Our target is a cyclase family protein from Bacillota.

Target sequence: MLIDLTLKMSKSDFITDDPSRKLGHFGTHCDVMNKEFLLENIKRVGKIIDISNIKDREVNITDINIEIEKNDFVIFKTDHLKINGYGAKEYQIKSAELSDSVIDFLIKKKVSLIGVDAPGLQKASKHGEVDQLCADHNIFVIENLCNIDTLYEKVKNNSFTVYCFPLNLLDSTGLSCRVIAEF

Starting minibinder sequence: MSKALRFSVFQLIFKSAYTGELEGVLEVLRSLKNKHPDFYTELREDILEIVEEVDNPKLTAFIDSIFEELDS

Every structure and every change in binding that I describe was computed, and none was measured.

## Design 1: K3L+L12M

Let's begin with K3L+L12M, which put leucine in the binder's opening loop and methionine in helix 1. The starting binder, our first parent, had no reliable placement on the target, so the old residues had no assignable contacts. Predicted affinity stayed about the same. The placement remained uncertain, and the parent was kept.

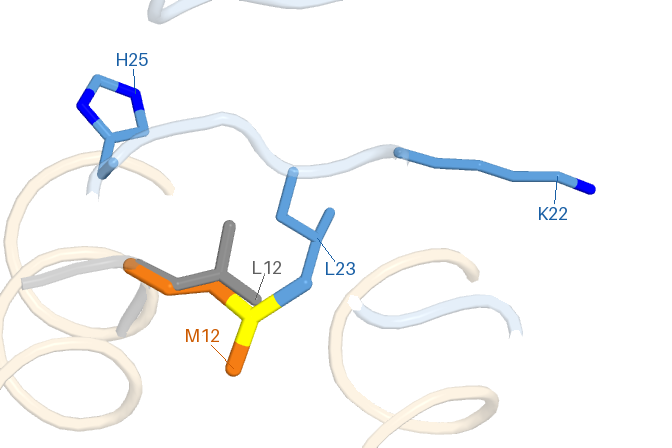
L12M is shown with the old side chain in gray, the new one in orange, and target K22, L23 and H25 in blue. Throughout, dashed lines are the polar contacts of just the one model drawn; the description keeps to bonds found in a majority of the models.

## Design 2: Q11L+E27W+S31Y

Here three polar binder residues, with no known partners, became a leucine in helix 1 and two aromatics in helix 2. The calculation disfavored the combination. There was still no dependable complex to tell us why.

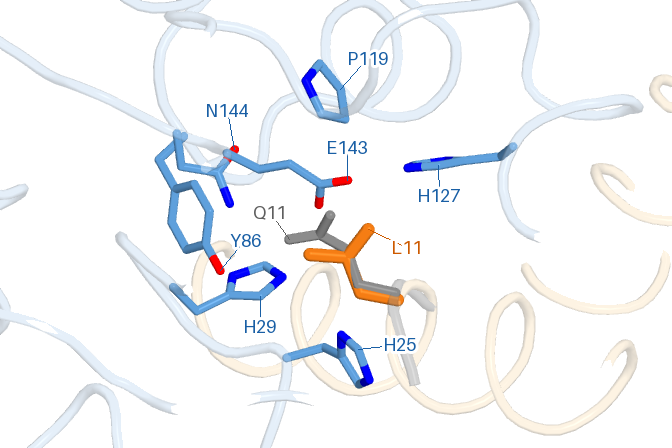
Q11L appears with target residues including H25, H29, E143 and N144.

## Design 3: K3R+F7L+G24A+S31R

These edits ran from the opening loop to helix 2 of the same unplaced parent. Predicted affinity was essentially unchanged, and they were not kept. A defined complex did emerge, with binder R3 against target G87 and binder L7 against target Y86, Y91 and Q92, but those contacts brought no clear advantage.

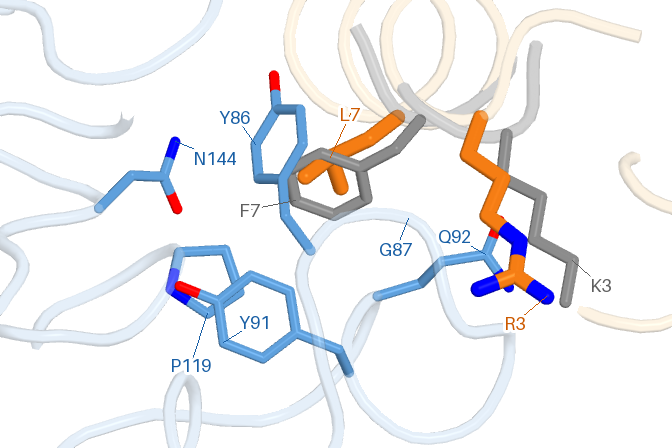
F7L and K3R are drawn with target residues including Y86, G87, Y91 and Q92.

## Design 4: K3S+H36D

Two binder loop residues, again without assignable contacts, became serine and aspartate, making the chain more negative. The calculation was indifferent. No trustworthy placement appeared, and the parent stayed.

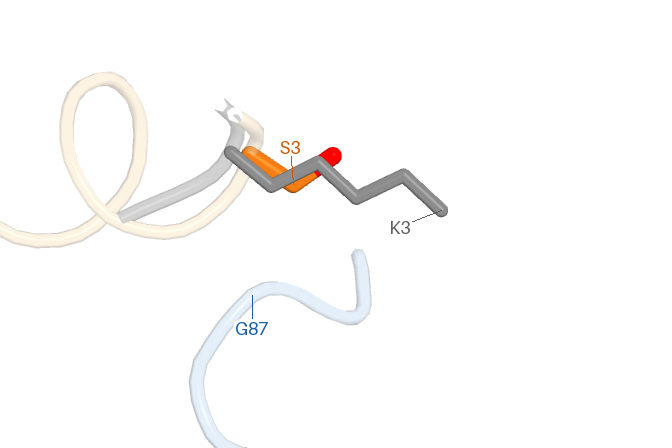
K3S is shown beside target G87.

## Design 5: F14Q+I50F

Next, helix 1 lost a phenylalanine and helix 3 gained one, at positions whose contacts were unknown. Predicted affinity increased greatly, and this became the parent.

The binder now had a defined seat. Its Q14 lay against target H127 and hydrogen bonded to that histidine and the backbone of target A124, while its F50 rested on target Q92. An amide makes directional bonds that a phenyl ring cannot, which plausibly helped position helix 1, although this design did not separate the two edits.

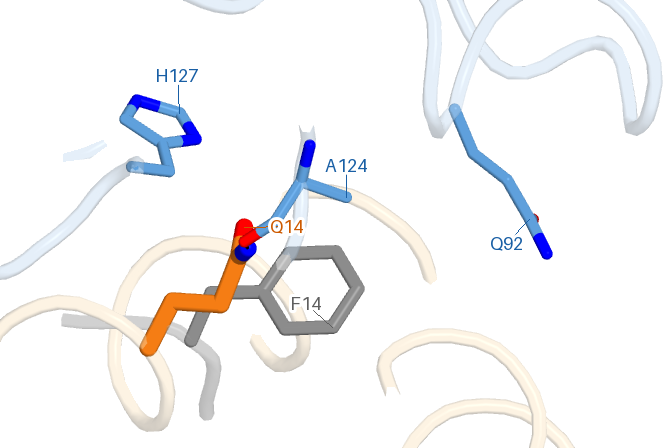
F14Q appears with target Q92, A124 and H127.

## Design 6: F7V

In helix 1, the binder's F7 ring had nestled among target Y86, G87, Y91, Q92 and P119. With valine there, predicted affinity decreased. V7 reached only target Y86 and G87, so the smaller side chain probably left this aromatic patch underfilled, though contacts also shifted elsewhere.

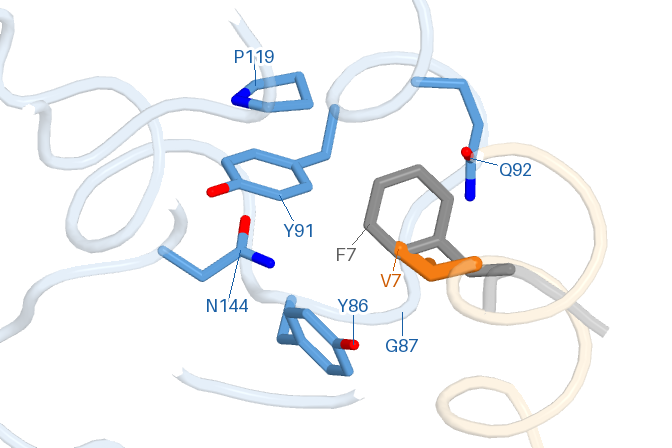
F7V is drawn with target Y86, G87, Y91, Q92, P119 and N144.

## Design 7: K15L+V28P+K35E

Now consider binder K15, in helix 1, which formed salt bridges with target D31, D131 and E143. In helix 2, V28 touched target L23 and K35 grazed target D17. Replacing all three left predicted affinity roughly level, so the parent was retained.

Binder L15 lost the salt bridges but still met target M33, H127 and D131. P28 preserved the old contact, E35 had no lasting partner, and binder S2 gained contacts. Perhaps those gains compensated, or perhaps the bridges only just repaid the cost of stripping water from their charges.

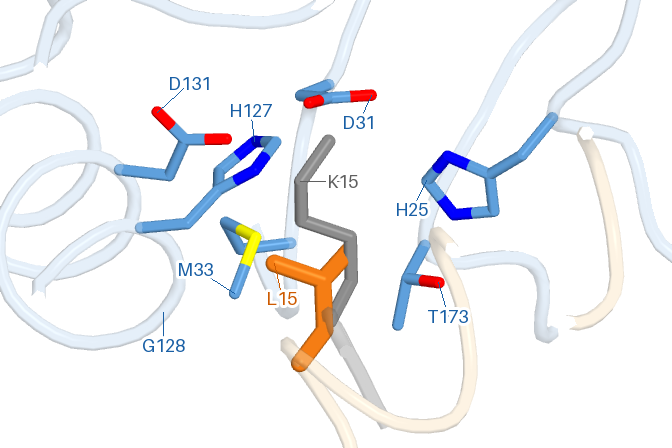
K15L is shown among target residues including D31, M33, H127 and D131.

## Design 8: L12E+Y18K+E21Q+L32S

On binder helix 1, L12 had leaned on target L23 and H25, and Y18 on target G128 and E129. Binder E21 and L32 made only glancing contacts. This set was strongly disfavored by the calculation, and the binder lost its defined placement. Putting a charge where leucine had been tucked against the target is one plausible cause, but any of the edits could have contributed.

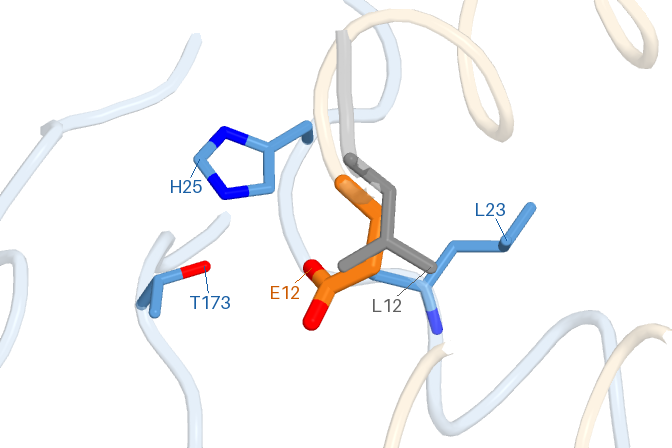
L12E is shown with target L23, H25 and T173, with the variant laid onto the parent's pose.

## Design 9: A4S+Q11N+Y18N+G20P

Binder Q11, in the middle of helix 1, had hydrogen bonded to target E143, N144 and the P119 backbone. Binder A4 touched target D13, F26 and Y86, Y18 met target G128 and E129, and the loop's G20 had no regular partner. Predicted affinity decreased sharply, and no reliable complex remained. Asparagine may have fallen short of glutamine's partners, or proline may have strained the loop, but we cannot tell.

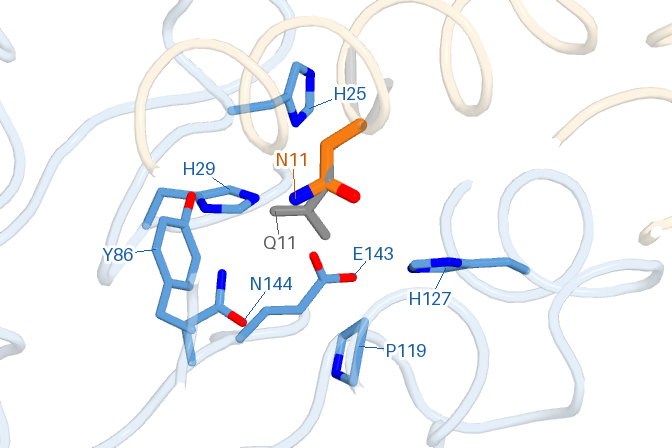
Q11N appears with target residues including H25, P119, E143 and N144.

## Design 10: R6S+F7S+E27Y

These edits replaced binder R6, which had no consistent contact, F7 on the aromatic patch, and helix 2's E27, which paired with target K22. The calculation disfavored them. Binder S7 hydrogen bonded to target Q92 and the Y86 backbone, while Y27 only brushed target P19 and K22. The new bonds apparently did not make up for losing both the ring's packing and a salt bridge.

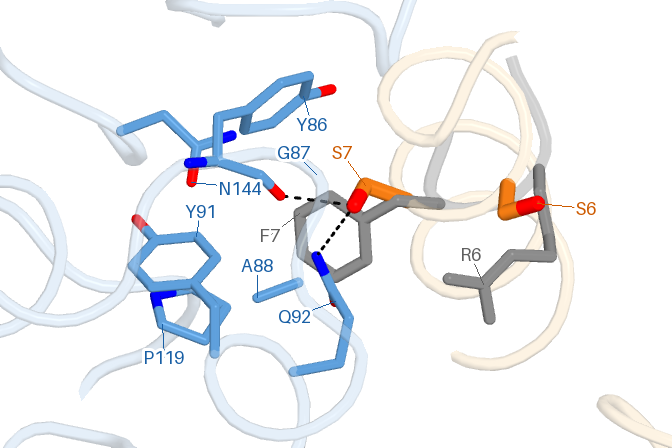
F7S and R6S are drawn with target residues including Y86, G87, Y91 and Q92.

## Design 11: Q11N+S31E+L48E+F50I

Here the binder's hydrogen-bonding Q11 was shortened again. Its S31 had touched target P19, its F50 target Q92, and its L48 nothing steadily. The result was a large decrease in predicted affinity.

Binder N11 still met target H25 but made none of the former hydrogen bonds, and I50 scarcely reached target Q92. Those losses may have outweighed E31's new salt bridge to target K22. A charge at position 48 might also have unsettled the binder's own fold.

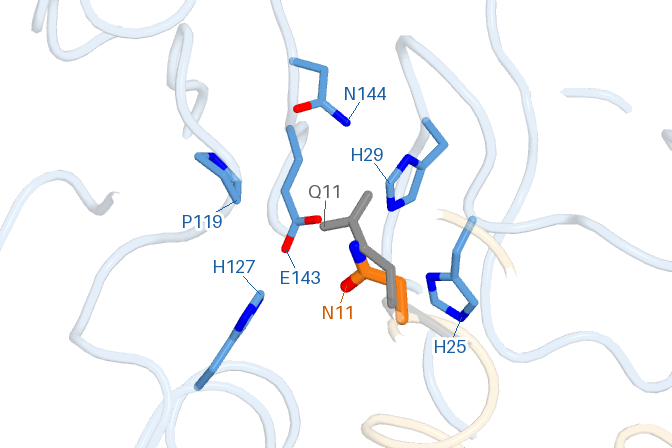
Q11N is shown with target H25, H29, P119, H127, E143 and N144.

## Design 12: Y18E

Near the end of helix 1, glutamate replaced the binder tyrosine that lay against target G128 and E129. Predicted affinity increased, giving us a new parent. E18 kept those neighbors and added target M33 and Q132, so a flexible polar chain may have fitted better than the ring. Elsewhere, binder E49 gained a salt bridge to target K89, while binder H36 and F50 each lost a contact.

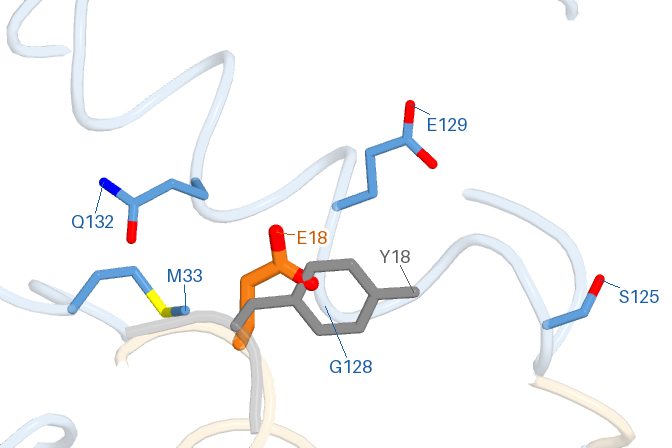
Y18E appears with target M33, S125, G128, E129 and Q132.

## Design 13: Q14K

What about lysine in place of binder Q14, the amide bonded to target A124 and H127? The calculation disfavored it heavily. K14 found no stable partner, and the whole binder sat differently. Lysine is longer, charged and unable to accept a hydrogen bond with its side chain, so I infer that glutamine's particular bonds had been anchoring the helix.

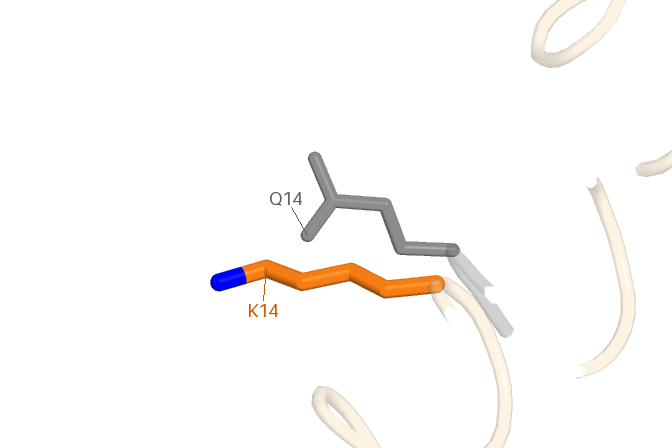
Q14K is shown with the old binder laid onto the new pose and no target residue close enough to draw.

## Design 14: K3N+F7V+Q11D+L32Y

Binder K3 had grazed target G87, and L32 had grazed target I15 and D18. Binder F7 still covered the aromatic patch, and Q11 still bonded to target P119, E143 and N144. The calculation favored this set, and all four edits were carried forward.

Binder N3 hydrogen bonded to the target's G87 backbone. D11 bonded to target H25, H29 and Q92, despite the like charges of target D31 and E143 nearby. Y32 settled against target I15, D18 and P19, bonding to D18 and S20. Notice that F7V, disfavored alone earlier, came along, now also reaching target Y91. The new bonds may have covered its cost, but no single edit can claim the gain.

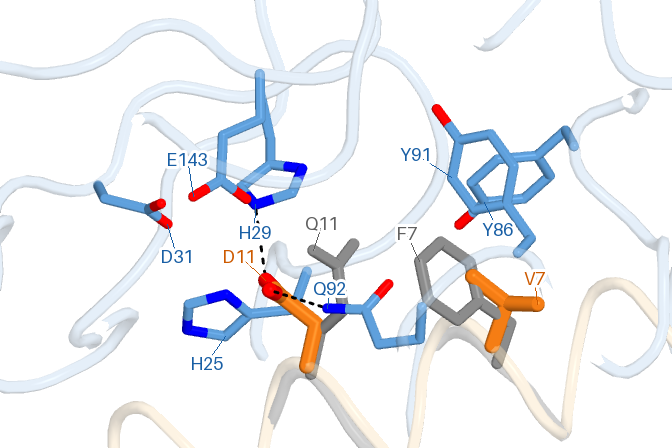
Q11D and F7V are drawn with target H25, H29, D31, Y86, Y91, Q92 and E143.

## Design 15: L5S

Early in helix 1, binder L5 had rested on target F14 and I15. Serine made little difference to predicted affinity, and the parent kept its leucine. S5 hydrogen bonded to target D18 while binder A4 picked up target F14, which suggests a roughly even trade.

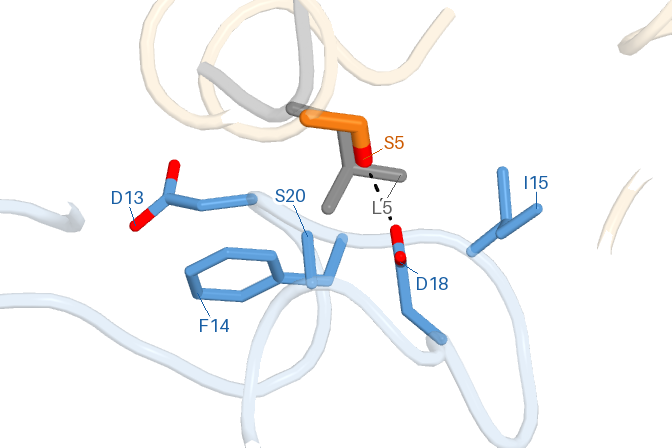
L5S appears with target D13, F14, I15, D18 and S20.

## Design 16: A4P+T19V+E21D

At opposite ends of binder helix 1, A4 had touched target D13 and Y86, and T19 target M33 and T173. E21, in the following loop, had no persistent partner. Predicted affinity increased, and the edits were kept.

Binder P4 added target F26 and G87, V19 added target N34, and D21 formed a salt bridge with target R21. Proline is often tolerated in a helix's first turn, so it may have supplied packing cheaply, though the three contributions were not separated.

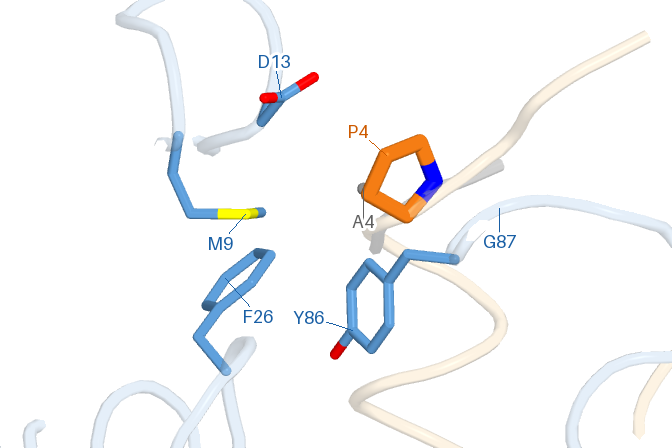
A4P is shown with target M9, D13, F26, Y86 and G87.

## What the predictions favor

Design 16 was the best overall, with predicted affinity far above the start. It carried K3N+A4P+F7V+Q11D+F14Q+Y18E+T19V+E21D+L32Y+I50F.

Its sequence: MSNPLRVSVFDLIQKSAEVGDLEGVLEVLRSYKNKHPDFYTELREDILEFVEEVDNPKLTAFIDSIFEELDS

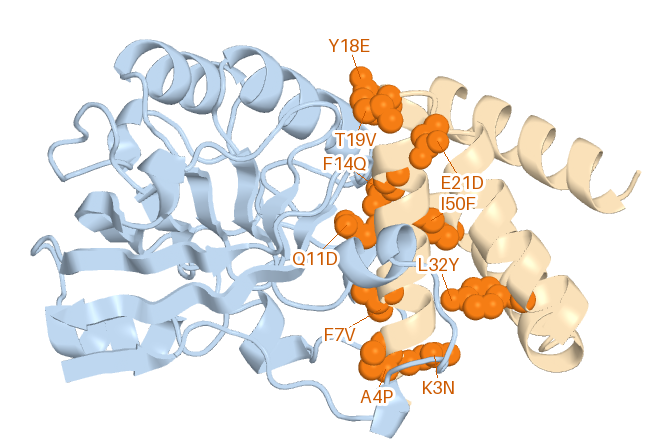
The whole final complex is shown with the target in pale blue, the binder in pale orange, and side chains that differ from the start as orange spheres.

So what did this target want? In the models, binder helix 1 carried most of the interface. The clearest preferences came from single edits: glutamine over lysine at 14, bonding to target A124 and H127; glutamate over tyrosine at 18, beside target M33 and Q132; and phenylalanine over valine at 7, against target Y86 and Y91, although the best design managed with valine.

Grouped edits gave more tentative advice. They favored a hydrogen-bond acceptor at binder position 11 facing target H25 and H29, compact nonpolar residues at 4 and 19, an amide at 3, an acid at 21 facing target R21, and aromatics at 32 and 50 on the supporting helices. Binder L5 and K15 made contacts but appeared replaceable.

As for what to avoid, the predictions argued against lysine at binder position 14, against shrinking position 7 without gains elsewhere, and against combinations that put a charge at 12 or asparagine at 11.